The target is an HPt (histidine phosphotransfer) domain-containing protein from Rhodonellum, and the sequence here may be just one domain of it. The site is mostly helical, with a hydrophobic patch bordered by charged residues.

Target: MIEDMVEGDEDFKSELVSAILHSLLELKEKYQEGATLQNAEIIQQIRHKTKPTLTMFGMERLTEVVNAGKVLIEEKGFEHTEFPKHLEDFLESIHLAIEFMKAYISLQEK

Starting nanobody: QVQLQESGGGLVAAGGSLRLSCAASGNTPGIFTRGWYRQAPGKERELVASIFGRGGKIYADSVKGRFTISRDNAKNTVYLAMASLKPEDTAVYYCAAWTLERDSDGKGYPHIVYYWGQGTQVTVSS

Predicted starting complex, target first:
């Protein structure tokens, strides 16, 4: 996936991996901000900004959780009894994605 | 800025073929991936096919063996040849381009920026 896309270009690979990690960190930060403020627009904006990156790079669990969050927030809102569990699922899935990218960076030979 | 223009959509009978085109203009040297997405009514936009800078390609499982992505660098154009079309291929098809960009002040990490065309309707009748 990343390796297929970069086709042996190590400088491009480094730039791409950094951009992916940054997108995940921004998604985590803005999702938490939107949840704390109960601000659906913040979450909608970061979801729209980042979801194509999640799908392109095969982050299936995180994509599923983000999609479920859209439905939950739009139909039932932040105060619905399901929202705390949803946020927990998001934080777990984004943590795993971030740790995968950090490990990917660390495993590159120097 | 990158501008993308799709063409080639239309109505076609099941089993038929169609070829979509996507011309790119503007600041195209930053593009590292070109591709096609589609969105059927009531569904999320999904990846159909992508082509990478040195010619590597990926396809969604639902279209493998039926669709072929290709490009003509001289024309800044990407194509999607669709064969053996099925009614479930009915959707608005969007071409996409992915770039790595930095803020104008040069701060921070590069950002993935993606651009979309306006879409072209493909309708496959049974």
């Amino acid at each position: 996936m990343i390796e297929d896309m970069v086709e042996g270009d190590e400088d491009f690979k480094s730039e791409l991996v950094s951009a992916i990690l940054h997108s995940l960190l921004e998604l985590k930060e803005k999702y938490q901000e939107g949840a704390t403020l109960q601000n659906a627009e913040i979450i909608q904006q970061i979801r729209h900004k980042t979801k194509p990156t999640l799908t392109m790079f095969g982050m299936e669990r995180l994509t599923e959780v983000v999609n479920a969050g859209k439905v939950l927030i739009e139909e039932k809102g932040f105060e619905h009894t399901e929202f705390p569990k949803h946020l927990e699922d998001f934080l777990e899935s984004i943590h795993l994605a971030i740790e995968f990218m950090k490990a990917y960076i660390s495993l590159q030979e120097k | 800025q990158v501008q993308l223009q799709e063409s080639g959509g239309g109505l076609v009978a099941a089993g038929g073929s169609l070829r979509l085109s996507c011309a790119a203009s503007g600041n195209t040297p930053g593009i590292f991936t070109r591709g096609w997405y589609r969105q059927a009514p009531g569904k999320e936009r999904e990846l159909v096919a992508s082509i990478f800078g040195r010619g590597g390609k990926i396809y969604a499982d639902s279209v493998k063996g039926r669709f072929t992505i290709s490009r003509d660098n001289a024309k800044n154009t990407v194509y999607l040849a669709m064969a053996s079309l099925k009614p479930e291929d009915t959707a608005v098809y969007y071409c996409a381009a992915w770039t790595l960009e930095r803020d104008s002040d040069g701060k921070g990490y590069p950002h993935i920026v993606y651009y979309w065309g306006q879409g072209t309707q493909v309708t496959v009748s049974s």

Numbering runs sequentially along each chain, not by an antibody scheme. All structures and binding outcomes here are computed, and none has been measured. Each candidate mutates the nanobody and is compared with the reference, the best design so far, initially the starting sequence.

## Candidate 1: CDR2 and CDR3

What does S50K/G56N/W98F/L100R do? It underperforms badly in silico and is dropped. In the reference, W98 lies against target P52, T53 and M56, and L100 against target F12 and E15. The candidate has no reliable pose, so the cause is uncertain, though charges at 50 and 100 may sit poorly beside target M56 and F12.

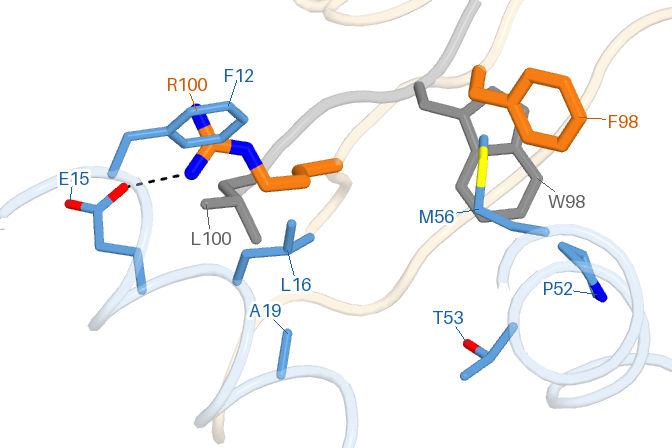
W98F and L100R near target F12, E15, P52 and M56, with old side chains gray, new ones orange and target residues blue. The close-ups each come from a single predicted structure, whose polar contacts are dashed; the text counts only contacts that most of the models share.

## Candidate 2: two aromatic rings

How does R54Y/P110F fare? It is a poorer predicted binder, so the reference stands. In CDR2, Y54 hydrogen-bonds to target D9 but loses the arginine's hydrogen bonds with target E7, perhaps a bad trade on this acidic edge. F110 in CDR3 touches target E15 as proline did, while the nanobody's F32 loses target M5 and L16.

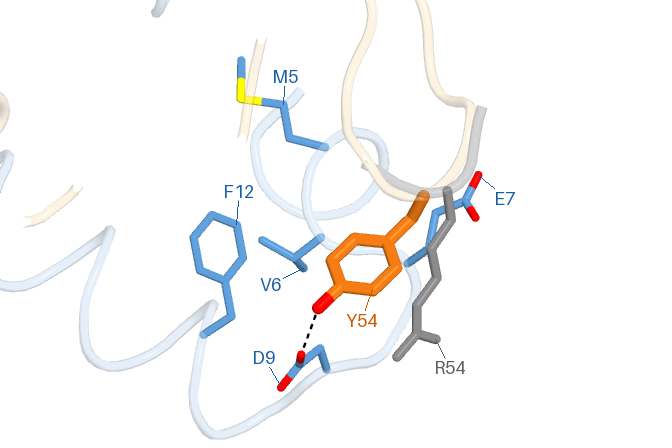
R54Y beside target V6, E7 and D9.

## Candidate 3: positions 58 and 98

What about I58K/W98I? The calculation favors it, and it becomes the reference. K58 in CDR2 only grazes target M1. The smaller I98 in CDR3 keeps target M56 but releases P52 and T53. The nanobody's Y114 now hydrogen-bonds to that threonine and its W116 meets the proline, suggesting that removing bulk lets neighbors settle in.

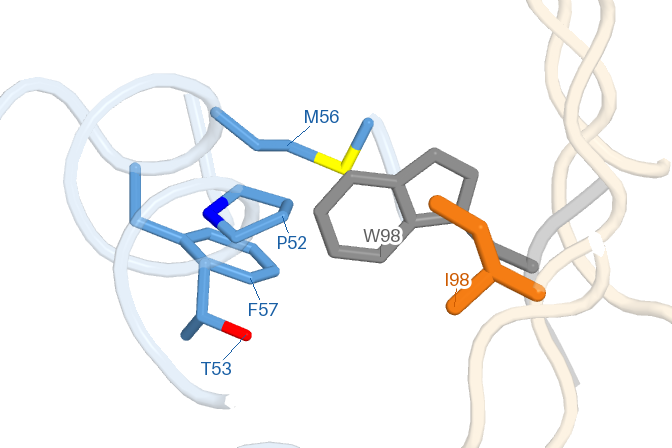
W98I with target P52, T53 and M56.

## Candidate 4: positions 50, 54 and 109

Does S50R/R54I/Y109W help? It is strongly disfavored by the calculation and discarded. No dependable pose emerges to explain why. Isoleucine cannot reproduce R54's salt bridge to target D9, and position 50 again brings a long, charged side chain near target M56. Y109 had only brushed target S18.

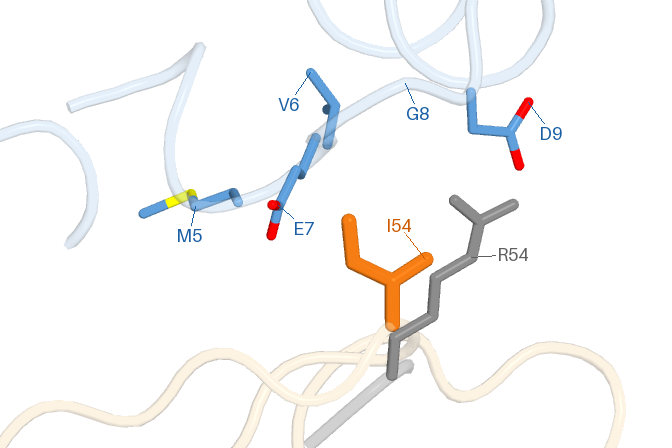
R54I near target E7 and D9.

## Candidate 5: positions 52 and 114

What follows from F52R/Y114H? Predicted binding is about the same, and the reference stays. R52 keeps the phenylalanine's contact with target M5 and adds a hydrogen bond to the target's D4 backbone. H114 still packs against target P52 and hydrogen-bonds to T53, so a polar ring may largely substitute for tyrosine.

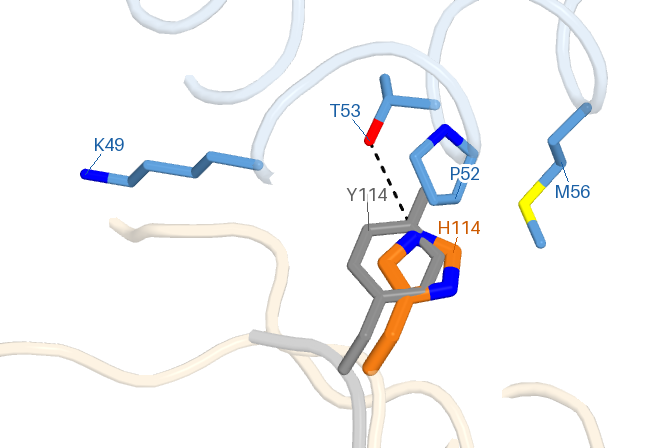
Y114H with target P52, T53 and M56.

## Candidate 6: positions 52 and 112

How does F52T/I112L compare? It outperforms the reference in silico and replaces it. T52 touches target D4 as well as M5, and L112 in CDR3 shifts from target A19 and I20 to I20 and T53. Framework Y37 gains contacts with target P52 and M56. Closer packing plausibly outweighs the lost polar links to target E7 and D9.

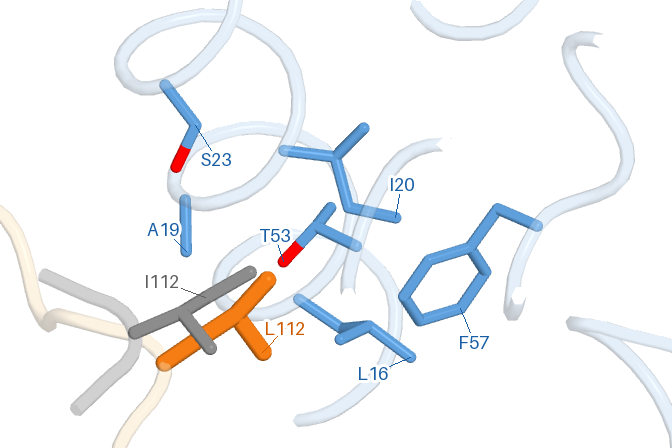
I112L among target A19, I20 and T53.

## Candidate 7: CDR1

What happens with G30R/F32V? The result is a much poorer predicted binder, and it is set aside. R30 gains a salt bridge to target E15, and V32 still touches target M5, F12 and L16. Yet the nanobody's I98 and L112 lose target M56 and I20, respectively. Valine may fill the hydrophobic patch less well than phenylalanine.

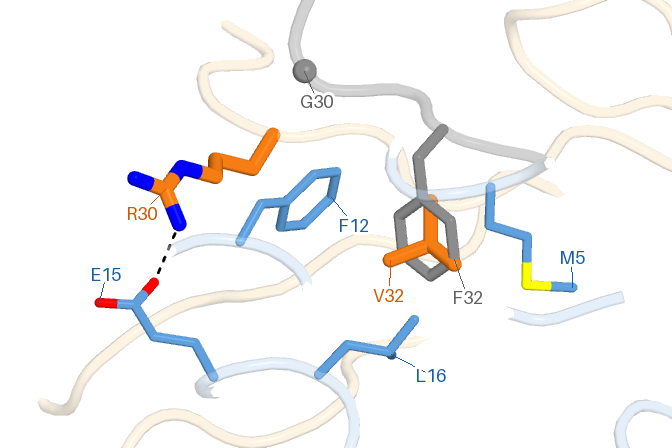
F32V and G30R with target M5, F12, E15 and L16.

## Candidate 8: two glycines

And G30R/G53R? It comes out level in silico, leaving the reference in place. R30 finds no stable partner, and R53 in CDR2 skims target E7 as glycine did. Since G30R is tolerated here, F32V looks the likelier cause of the previous loss.

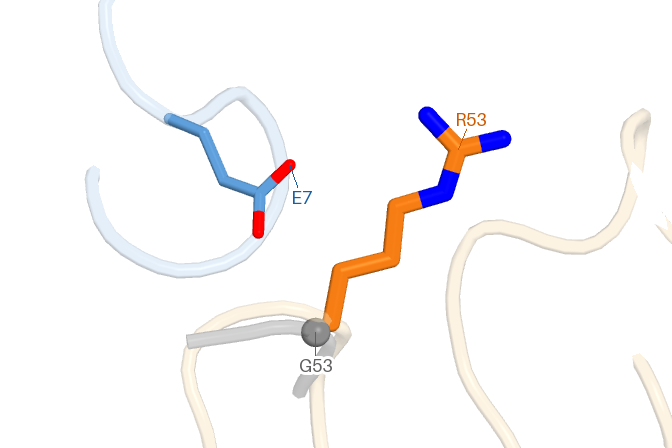
G53R beside target E7.

## Candidate 9: positions 30 and 100

Does G30R/L100V make a difference? The calculation has no real preference, so the reference holds. R30 now forms a salt bridge with target D9. V100 keeps the leucine's contacts with target F12, E15 and L16 and adds A19. Losses elsewhere, including framework E44's salt bridge to target K70, may offset these gains.

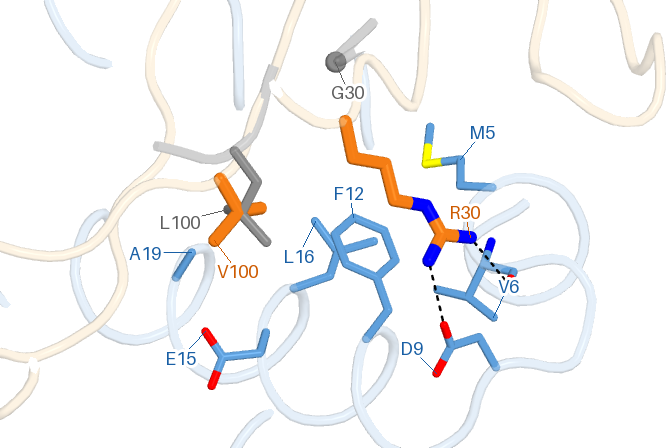
L100V and G30R with target D9, F12, E15 and L16.

## Candidate 10: positions 53, 58, 109 and 111

What does G53M/K58V/Y109H/H111F bring? Predicted binding hardly moves, and nothing is carried forward. V58 keeps target M1 but gives up the lysine's hydrogen bonds to the backbone of target T55 and M56, so these seem dispensable. M53 makes no lasting contact, while H109 and F111 meet target H22 and A19 much as their predecessors did.

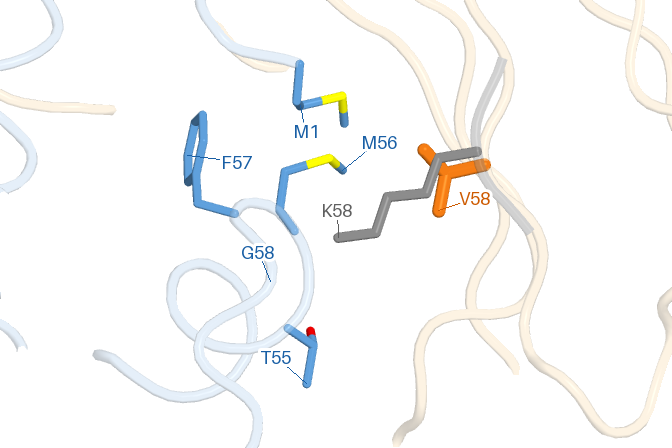
K58V near target M1, T55 and M56.

## Candidate 11: positions 54, 100 and 114

How does R54D/L100F/Y114F do? It underperforms by a wide margin in silico and is not kept. D54 loses the hydrogen bonds with target E7, whose negative charge may repel it. F114, lacking a hydroxyl, no longer hydrogen-bonds to target T53. F100 meets the same residues as leucine but may crowd them. Any of these could contribute.

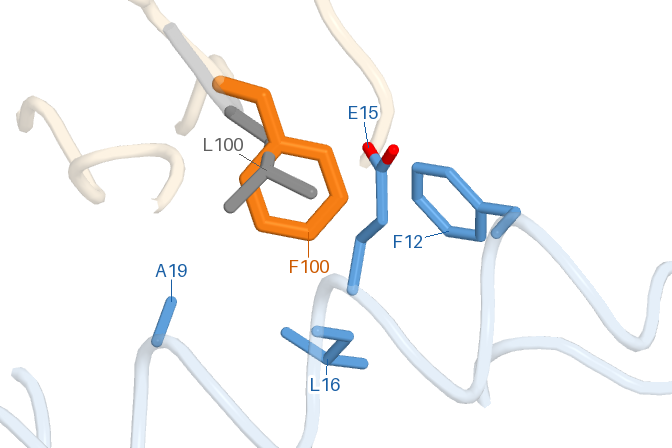
L100F against target F12, E15 and L16.

## Candidate 12: all three CDRs

What about T33M/K58Y/L100F/Y114Q? The calculation heavily disfavors it, and the reference remains. With no trustworthy pose, the contacts offer no explanation. The mutations add bulk where T33 met target M5 and M56, where K58 met target M1 and where L100 met target F12, and they remove the ring that lay against target P52.

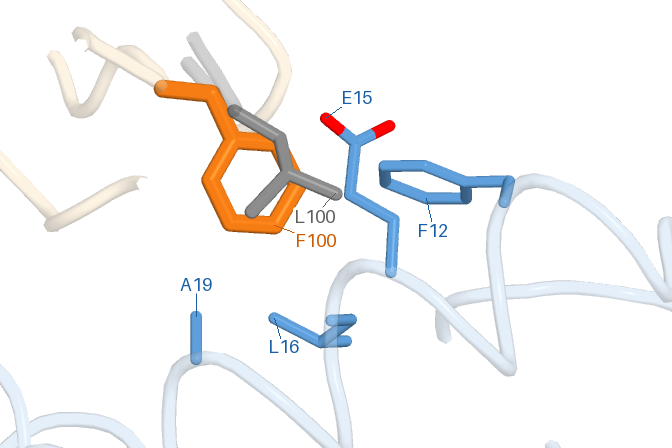
L100F near target F12, L16 and A19.

## Candidate 13: positions 58, 98, 100 and 112

Where does K58I/I98V/L100P/L112T land? It roughly ties the reference in silico and is not adopted. I58 swaps backbone hydrogen bonds for packing against target M5 and F57, and V98 adds target F57. P100 preserves the leucine's contacts, while T112 hydrogen-bonds to target S23 and T53. Compact side chains appear to be tolerated along this part of CDR3.

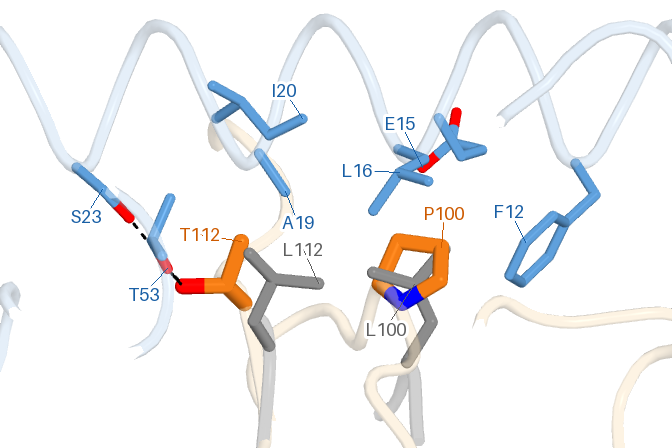
L112T and L100P with target F12, L16, S23 and T53.

## Candidate 14: positions 30, 53, 100 and 111

What comes of G30R/G53R/L100V/H111I? It is a better predicted binder and takes over as the reference. R53 now forms a salt bridge with target E7, V100 keeps the leucine's contacts, and the nanobody's F32 gains target F57. R30 has no stable partner, and I111 only brushes target A19 and H22. The first three mutations were neutral in earlier pairs, so the gain may come from H111I or from the combination.

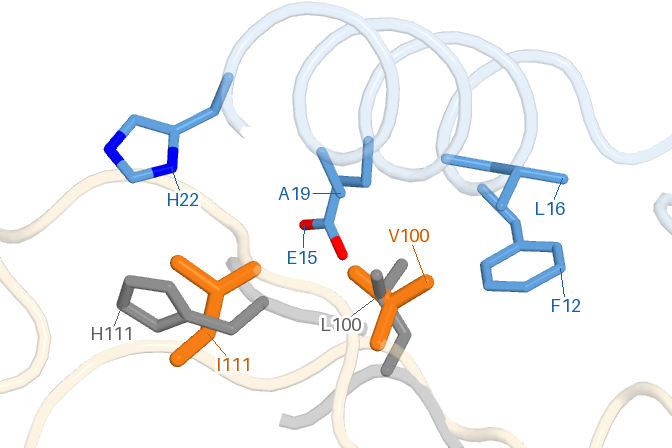
L100V and H111I with target F12, L16, A19 and H22.

## Candidate 15: positions 58 and 114

How does K58I/Y114D turn out? Predicted binding falls sharply, and the reference is unchanged. I58 loses the hydrogen bond to the target's T55 backbone. D114 merely grazes target K49 and P52, giving up the tyrosine's packing and its hydrogen bonds to target T53. K58I was tolerated in candidate 13, making Y114D the stronger suspect.

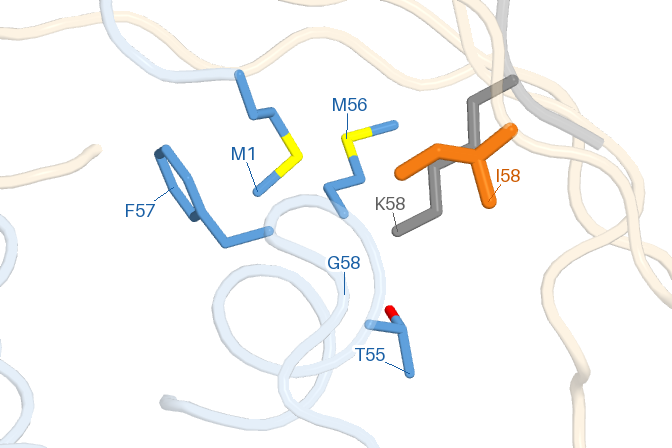
K58I near target M1, T55 and M56.

## Candidate 16: positions 33, 105 and 109

What does T33V/D105L/Y109T do? It is favored by the calculation and becomes the reference. In CDR1, V33 adds target M5 to the threonine's contact with target M56, and replacing a hydroxyl with a methyl plausibly suits these two methionines. In CDR3, T109 keeps target H22, and position 105 still makes no steady contact. No mutation is isolated, so none can take the credit.

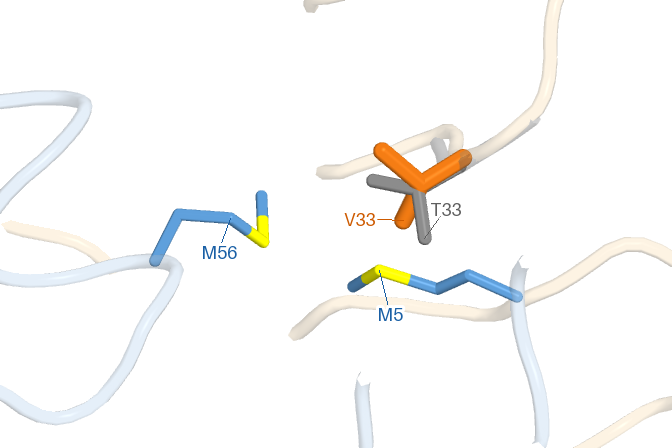
T33V with target M5 and M56.

## What the target wants

The best design combines the mutations of candidates 3, 6, 14 and 16. It is a far better predicted binder than the start, with a confidently modelled interface.

Final nanobody: QVQLQESGGGLVAAGGSLRLSCAASGNTPRIFVRGWYRQAPGKERELVASITRRGGKKYADSVKGRFTISRDNAKNTVYLAMASLKPEDTAVYYCAAITVERDSLGKGTPILVYYWGQGTQVTVSS

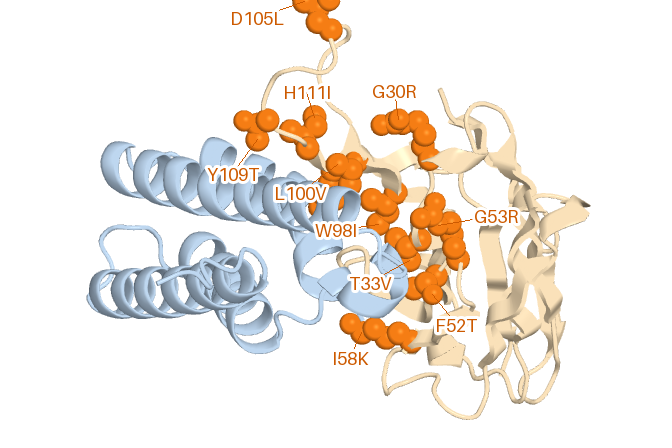
The whole final complex, target pale blue and nanobody pale orange, with side chains that differ from the start as orange spheres.

The predictions favor hydrophobic cover for target M5, F12, L16, I20, M56 and F57. That means an aromatic ring at nanobody position 32 and small or medium aliphatic side chains at 33, 98, 100 and 112. Position 114 appears to need a ring that can both pack against target P52 and hydrogen-bond to T53, with framework Y37 and W116 packing alongside.

Around the rim, the models favor complementary charge: nanobody R54 by target D4 and E7, R102 by target E15, and E44 by target R47 and K51. Positions 52 and 58 accept several kinds of side chain.

The calculation disfavors candidates that shrink F32, replace R54, put lysine or arginine at 50, put phenylalanine or arginine at 100, or remove the polar ring at 114. Each of these changes came with other mutations, so the reasons to avoid them remain inferences.